# Building a minibinder against the DUF695 domain-containing protein

## The site and the starting design

The binding site has only one tryptophan, a broad aromatic side chain on a target strand that the binder lines up against. The target is a DUF695 domain-containing protein from a Candidatus Melainabacteria bacterium, and the binder is a 67-residue minibinder. All structures and outcomes here were computed, not measured: whether a mutation helped or hurt binding was a forecast that no experiment has checked.

Target sequence: MHMQKTNGLIRHLIFSAVCAATVISFPPSSIGANNPTESWTVGRGEANGKPIFVRINMAVKPGDPKYQVRAVYAINFLHPTRDGRPEKDETAKANEVEDQLNQLISQKDLGKFVAVQTHDGVRKFLFYVESEKVAHDAENALKVPKEYNVNLTVASDPSWMVYGKIRSEHERVHAKK

Starting design: MKIKPFLFVTLKADREIRRSLFDRLENAPDDEESYRPAAREIAREEGISPEDFKELLREANLAPSSF

Modelled complex:
């Protein structure tokens, strides 16, 4: 039985190695932690009388002309709690779907993974991708237990309007300071 | 009593780290006092300073946009 992912939870090792960096300057984006392709925050609110949970990737450039198709993958939990939250075993399965989508899309530079939402028994994964074909190919490559219903919705969204709304609400909250 | 204030984590991290926090908060008991201890425990495990911990926990009502 394998544990959780150790890559994301391992404390940083201290470098004491000094290296005269003959390293040609990367643009600030070439090394993970200093210039991540991802930078996620977490939030919780309420919609229609039930809790809503979101993760938002803040390290994306909205309106990127390479990724003009909005792709939303939705999973319906089989046994959500009364207020629409998954138990741990269904959380793990949704995380497996998330990891597959990230590998099939974001890690291949075919799209950007920008948000996740849980509300009322449904988990949604929001991507902006190069084409509808990218979205459908990822859907078809997913490996999930047959009892799960994973639905894909695609739409043209060159301005990233849906992400923009999510981001504006996040910024409104921060401005209250 | 339902939790009205939104627990909002202002520090940014990679996807896996924030998902771990998200899952803990999503699975926590549905009250404000449960969310703060869970976030504090995660902050301690990640070695977050007291100053950064204050920024980790930010309460707000987030009006979510549907997607």
């Amino acid at each position: 039985m394998h544990m959780q992912k150790t890559n994301g939870l391992i404390r940083h090792l201290i470098f004491s190695a000094v290296c005269a960096a003959t390293v040609i300057s990367f643009p600030p984006s070439s090394i993970g932690a200093n210039n991540p392709t991802e930078s996620w925050t977490v939030g919780r609110g309420e919609a229609n009388g039930k809790p809503i949970f979101v993760r938002i990737n803040m390290a994306v450039k909205p309106g990127d002309p390479k990724y003009q198709v909005r792709a939303v993958y939705a999973i319906n939990f089989l046994h959500p709690t009364r207020d629409g939250r998954p138990e741990k075993d269904e959380t793990a399965k949704a995380n497996e779907v998330e990891d597959q989508l990230n590998q099939l899309i974001s890690q291949k530079d075919l799209g950007k993974f920008v948000a996740v939402q849980t509300h009322d028994g449904v988990r949604k994964f929001l991507f902006y991708v190069e084409s509808e074909k990218v979205a459908h190919d990822a859907e078809n490559a997913l490996k999930v237990p047959k009892e799960y219903n994973v639905n894909l919705t695609v739409a043209s969204d060159p301005s990233w309007m849906v992400y923009g709304k999510i981001r504006s609400e996040h910024e409104r909250v921060h401005a209250k300071k | 009593m339902k939790i009205k204030p939104f627990l909002f984590v202002t520090l940014k991290a990679d996807r896996e780290i924030r998902r771990s926090l998200f899952d803990r908060l999503e699975n926590a008991p549905d009250d404000e006092e449960s969310y703060r201890p869970a976030a504090r425990e995660i902050a301690r495990e990640e070695g977050i300073s007291p100053e950064d911990f204050k920024e980790l926990l930010r309460e707000a009502n987030l009006a979510p946009s549907s997607f």

That tryptophan is W40. In the starting design, the binder's first strand ran along the target strand holding W40 and V42, with V9 and A13 pairing backbone to backbone with it. The binder's first helix crossed the same surface and reached the target's acidic E98 and D99, where R15 and R19 formed salt bridges. At the binder's C-terminal end, F67 filled a greasy pocket lined by V72, A115, V116, L126, V162 and I166. Each candidate below changed the working design, meaning the best one so far.

## First helix and C-terminal tail

The first candidate carried I3R, R18H and D23F. I3, on the first strand, had no lasting contact with the target. R18, on the first helix, lay against W40, T41 and V42, while D23, further along that helix, packed on T91 and hydrogen-bonded to N95. The candidate was expected to be a weaker binder, so the working design stayed as it was. None of the three new side chains was placed reliably against the target. Losing D23's polar link to N95 may have contributed, since phenylalanine cannot replace it, but the three mutations were not separated.

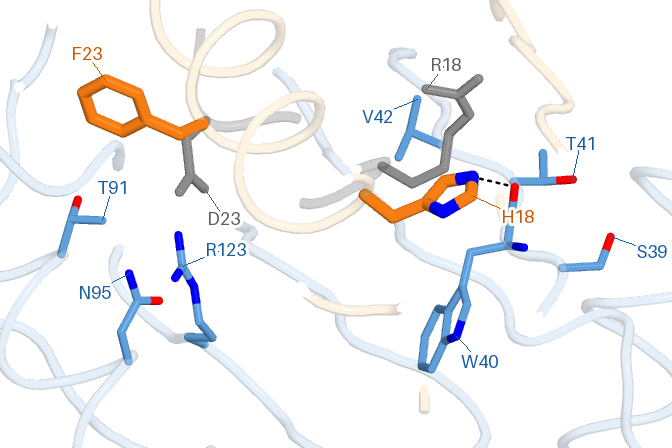
Close-up of R18H and D23F, with the old side chains in gray, the new ones in orange and target residues in blue, including W40, V42, T91 and N95. Throughout, dashed lines are the polar contacts of just the one model drawn; only those that persist from model to model count as bonds in the text.

The next candidate changed the tail with S65F. S65 packed on the target's K165 and hydrogen-bonded to E169 through both its backbone and its side chain. Despite giving up those bonds, this candidate was expected to be a stronger binder, and S65F was carried forward. F65 now lay against Q117 and I166. The pose shifted too: E32 gained a salt bridge with R44, while F6 and F8 lost some packing around G43, G45 and H170. The likely gain was a large nonpolar side chain beside the nonpolar I166.

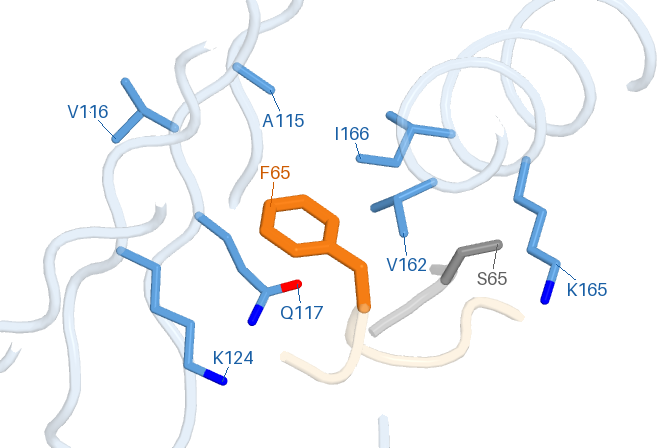
Close-up of S65F, with target residues including Q117, K165 and I166.

The same position was then cut back with F65A, which tested the ring that packed on Q117 and I166. A weaker binder was expected, and F65 stayed. The model gave A65 no dependable contact, probably because a methyl group is too small to cover the surface the ring had covered.

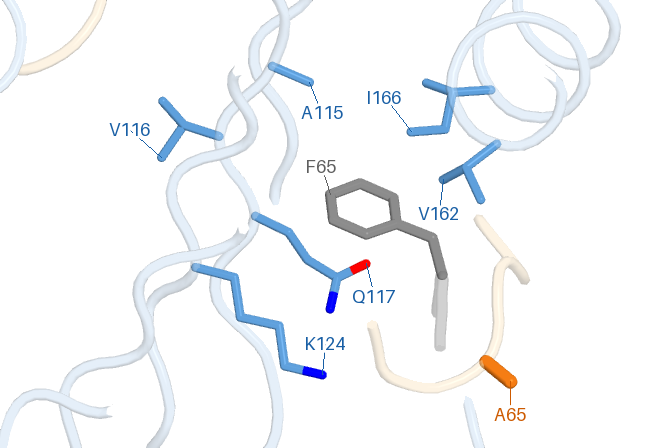
Close-up of F65A laid onto the earlier design's pose, with target residues including Q117 and I166.

## The paired strands and the N95 corner

The following candidate combined L11V, R19Q and L56F. L11, on the first strand, only brushed W40. R19, on the first helix, made salt bridges with E98 and D99, packed on N95 and hydrogen-bonded to its backbone, but also sat close to the like-charged R55. L56, on the second strand, made slight contact with V42. The three together were expected to make a stronger binder, and all were carried forward. V11 paired backbone to backbone with W40, Q19 hydrogen-bonded to N95, and F56 packed on H174. F6 regained packing on G43 and G45, though R15 lost its salt bridge with E98. Glutamine may have helped by removing the positive charge beside R55, but no single mutation can be credited.

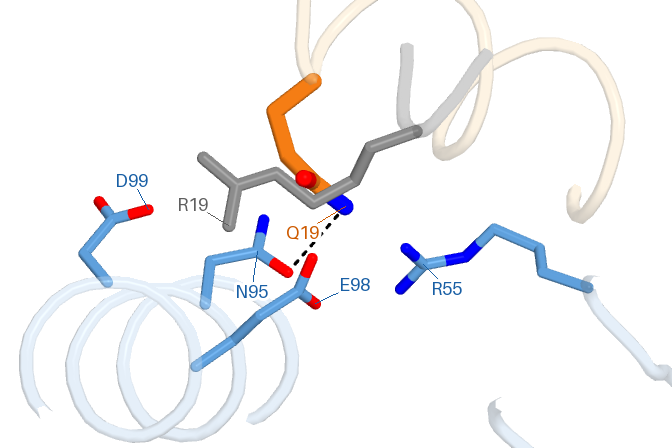
Close-up of R19Q, with target residues R55, N95, E98 and D99.

T10N came next, in the middle of the first strand, where T10 hydrogen-bonded to T41. This candidate was expected to be a much weaker binder, and T10 was kept. N10 hydrogen-bonded to S39 instead, and the pose shifted. I17 lost its backbone hydrogen bond to E38, and N61 lost its contacts with E169. Asparagine is just as able to hydrogen-bond, so the cost probably lay in those losses elsewhere.

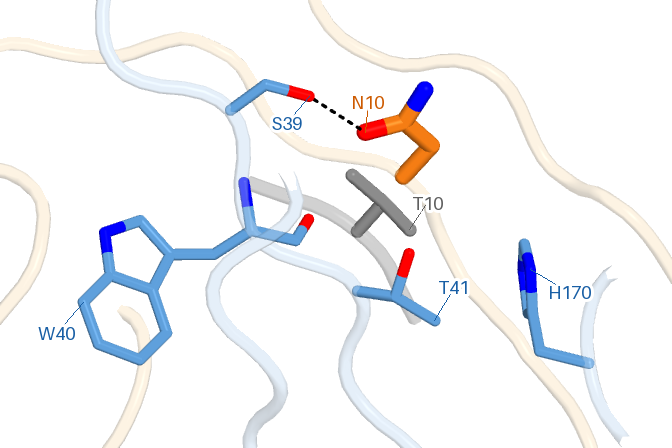
Close-up of T10N, with target residues S39, W40, T41 and H170.

At the start of the same strand, P5T replaced a proline that grazed G45. The forecast was again for a weaker binder, and P5 stayed. T5 did little more than graze R44 and G45. Elsewhere, N61 gained a hydrogen bond to E169 and L62 packed on I52, but F6 lost V54, F8 lost V173 and P64 lost I166. The loss of nonpolar packing is a possible cause, though the contacts at position 5 itself explain little.

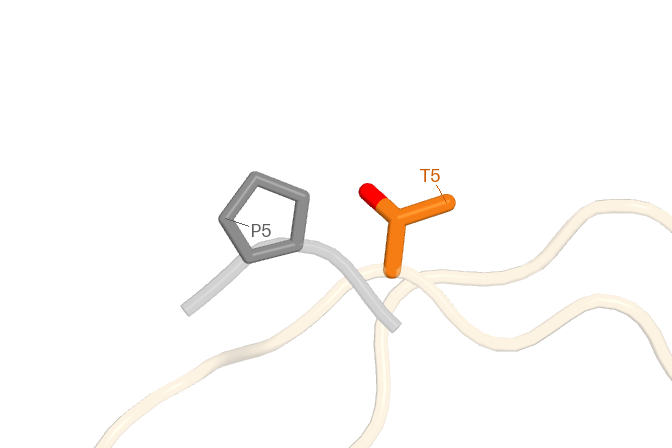
Close-up of P5T, with no target residue near enough to be drawn.

## Around H174, E169 and R44

A paired candidate carried K54E and P64A. K54, on the second strand, had no steady partner on the target, while P64, in the tail, packed on K165, I166 and E169. Together they were expected to give a stronger binder, and both were carried forward. E54 hydrogen-bonded to H174 and packed on it, while A64 kept only its contact with E169. K4 also gained a salt bridge with E46, and F8 packed on G43. An acidic side chain plausibly suits H174, which has basic neighbors in R172 and K176, but the effect of P64A was not isolated.

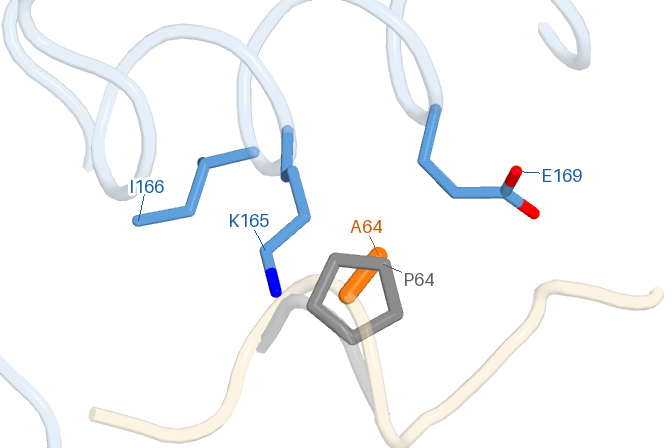
Close-up of P64A, with target residues K165, I166 and E169.

The next candidate combined K4I, F6N and P29L. K4 held its salt bridge with E46, F6 packed on G43, R44, G45, I52 and V54, and P29, in the loop after the first helix, hydrogen-bonded to R44 through its backbone. A much weaker binder was expected, and all three original residues stayed. No trustworthy placement emerged for any of the replacements. Putting polar asparagine where phenylalanine had met I52 and V54 is one likely problem, though the shares of the three cannot be told apart.

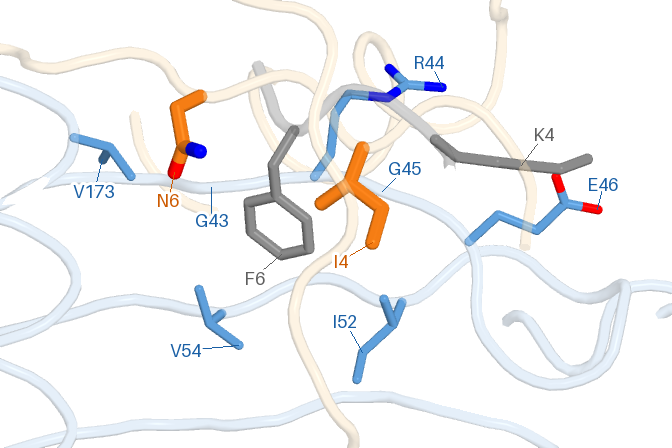
Close-up of K4I and F6N laid onto the earlier design's pose, with target residues including R44, E46, I52 and V54.

## The I166 pocket and the R123 edge

Position 65 was revisited with F65W. By now F65 packed on I56, I166 and E169. The larger aromatic was expected to make a much weaker binder, and F65 was retained. W65 packed on V54, I56 and E169 but no longer on I166, and F6 lost its contact with V54. Tryptophan was probably too bulky for this spot, since it kept the aromatic character but not the fit.

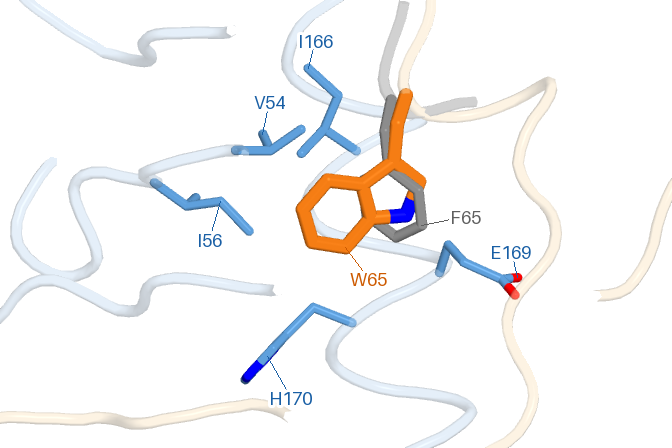
Close-up of F65W, with target residues V54, I56, I166, E169 and H170.

On the first helix, E26Y replaced a glutamate that packed on F53 and formed a salt bridge with R123. Here too a much weaker binder was expected, and E26 stayed. The model found no settled position for Y26 on the target. Tyrosine has no negative charge to offer R123, which probably accounts for at least part of the loss.

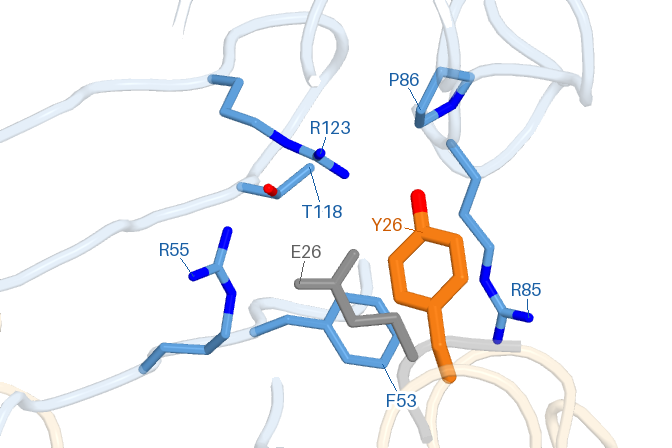
Close-up of E26Y, with target residues including F53, R85, T118 and R123.

F65K then put a long, charged side chain where the phenylalanine had met I56, I166 and E169. It was expected to be a much weaker binder, and F65 was kept once more. K65 had no reliable contact, not even with the acidic E169. A positive charge probably sits poorly beside I56 and I166.

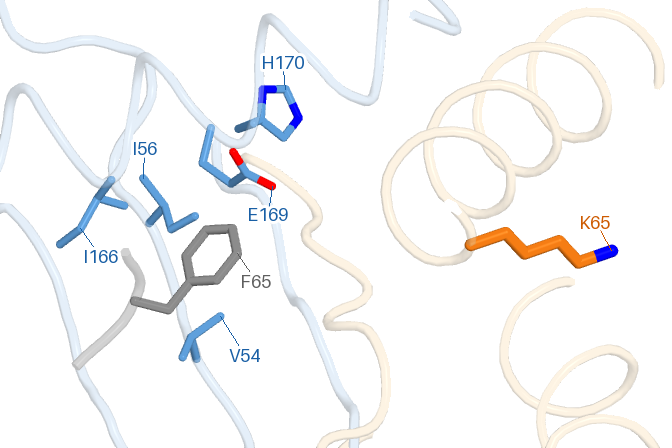
Close-up of F65K laid onto the earlier design's pose, with target residues including I56, I166 and E169.

## The second strand and the nonpolar anchors

A60K changed a small residue on the second strand that packed on E169. This candidate was expected to be a much weaker binder, and A60 remained. K60 ended up close to the target's R172, and repulsion between the two positive charges is the likeliest reason. F65 gained H170 and F67 gained a backbone hydrogen bond to Q117, but K4 lost its salt bridge with E46, and F6 lost G43 and I52.

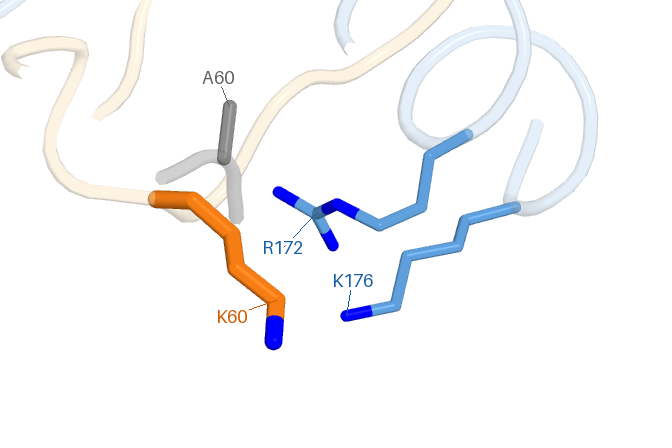
Close-up of A60K, the old binder laid onto the new pose, with target residues R172 and K176.

Another candidate joined L7V, F8Y and F67M. L7 paired backbone to backbone with R44, F8 packed on T41, G43, H170 and V173, and F67 filled the pocket around V72, V116, L126 and I166 while its backbone hydrogen-bonded to K124. The combination was expected to be a much weaker binder and was not carried forward. None of the new residues was confidently placed. Methionine has no aromatic ring to fill the F67 pocket, which may have mattered, but the mutations were never tested apart.

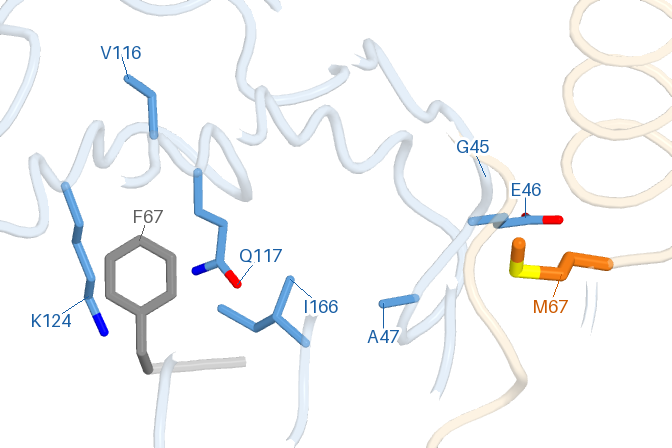
Close-up of F67M laid onto the earlier design's pose, with target residues including V116, Q117, K124 and I166.

## The first helix, from N95 to R44

Q19R restored the starting residue at position 19 and was paired with Y35A. Q19 hydrogen-bonded to N95 and packed on it, while Y35, on the second helix, packed on R44. The pair was expected to make a much weaker binder, and both residues stayed. Neither R19 nor A35 was positioned with any certainty. Bringing a positive charge back near R55 may have hurt, as may losing the tyrosine ring from R44.

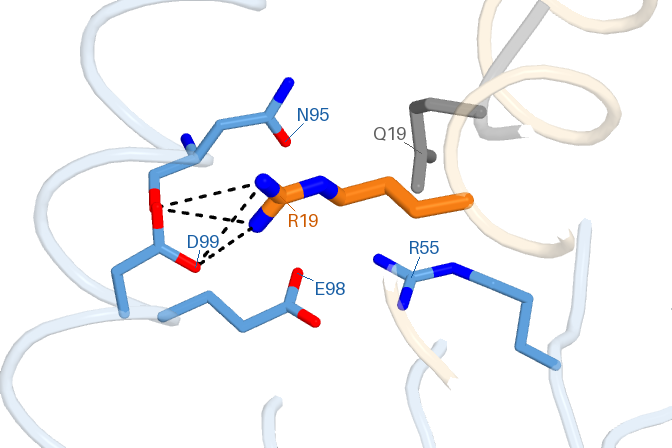
Close-up of Q19R, with target residues R55, N95, E98 and D99.

F22W and P29E were tried together. F22, on the first helix, packed on W40, V42 and R55, and P29 hydrogen-bonded to R44 through its backbone. Although both kept those contacts after mutation, a much weaker binder was expected, and neither change was adopted. The pose shifted: E26 gained a hydrogen bond to T118 and A28 one to R85 through its backbone, while K4 lost E46, F6 lost V54 and A13 lost its backbone pairing with E38. The bulk of tryptophan may have forced the shift, but P29E cannot be ruled out.

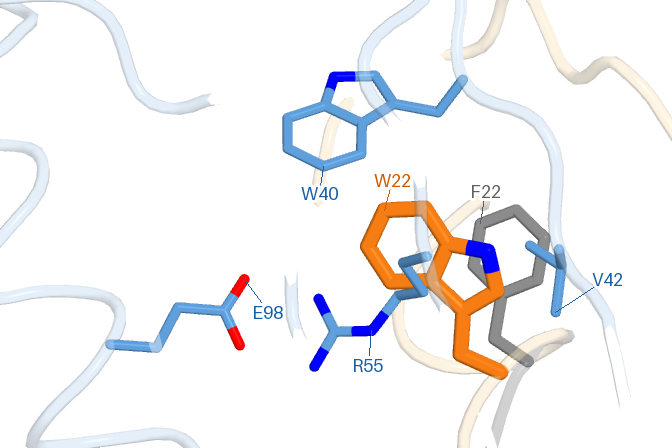
Close-up of F22W, the old binder laid onto the new pose, with target residues W40, V42, R55 and E98.

## The tail by Q117 and the helix end by P86

S66L altered the tail between F65 and F67, where S66 only skimmed Q117. This candidate was expected to be a stronger binder, and S66L joined the working design. L66 itself touched I52 and Q117 only lightly. Other changes included D23 packing on T91, E26 hydrogen-bonding to T118 and D30's backbone hydrogen-bonding to R44, while K4 lost its salt bridge with E46 and F6 lost V54. A nonpolar side chain probably suits the neighborhood of I52, but its direct contacts are too slight to explain the gain fully.

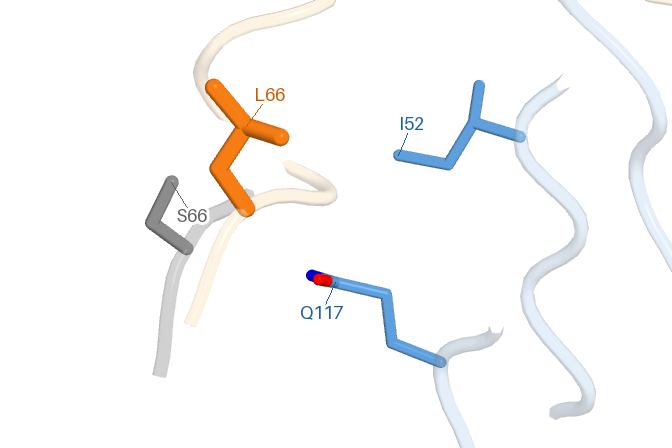
Close-up of S66L, with target residues I52 and Q117.

N27Y was placed near the end of the first helix, where N27 lightly touched R85 and P86. A much weaker binder was expected, and N27 stayed. Yet Y27 packed on E87 and K88, hydrogen-bonded to their backbones, and formed another hydrogen bond to T91. R15 also gained a salt bridge with E98, while E54 lost its hydrogen bond to H174. The pose shifted, and the listed contacts do not account for so large a drop.

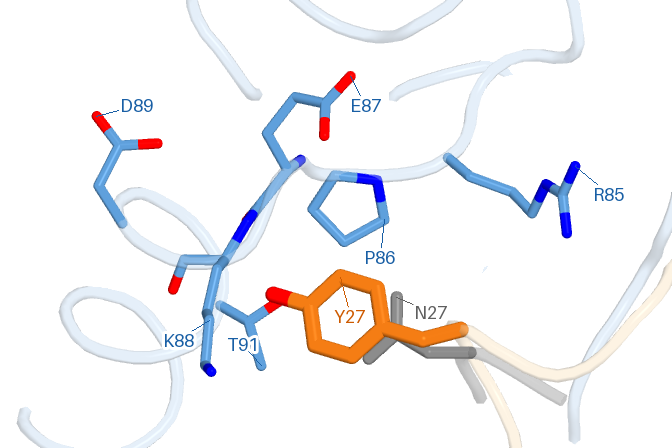
Close-up of N27Y, with target residues including R85, P86, E87, K88 and T91.

## The final design

The best design overall was the one formed by S66L. Relative to the start, it carried L11V, R19Q, K54E, L56F, P64A, S65F and S66L, and it was expected to be a much stronger binder.

Final design: MKIKPFLFVTVKADREIRQSLFDRLENAPDDEESYRPAAREIAREEGISPEDFEEFLREANLAAFLF

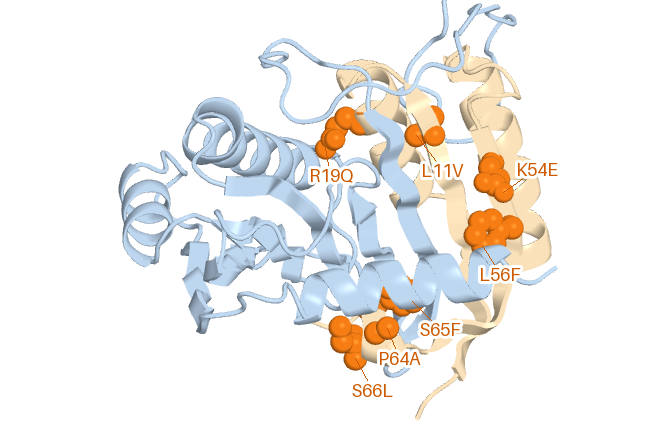
The whole final complex, with the target in pale blue, the binder in pale orange and the side chains that differ from the start as orange spheres.

## What this target wants from a binder

The predictions favor a first strand that pairs with the target strand through W40, V42 and R44. T10 is worth keeping there, since asparagine was forecast to cost a great deal. F6 and F8 supply nonpolar packing near G43, I52 and V173, and replacing them looked harmful, though only alongside other mutations.

The clearest lesson comes from position 65, where every mutation was tested alone. Phenylalanine was favored over serine, alanine, tryptophan and lysine, which points to a nonpolar aromatic of moderate size beside I166. F67 seems to need its ring in the neighboring pocket, with less certainty, and leucine at position 66 was favored over serine.

Charge needs matching locally. An acid at position 26 suits R123, and a positive charge at position 60 is best avoided near R172. Glutamate at position 54 suits H174, and glutamine at position 19 seems a better neighbor for N95 and R55 than arginine, but both of these rest on combined mutations. The salt bridge between K4 and E46 looks dispensable, since it was lost in a candidate that still improved.

Finally, new contacts alone are a poor guide. Tyrosine at position 27 gained several and was still predicted to bind much more weakly, so a mutation is best judged by what it does to the whole interface.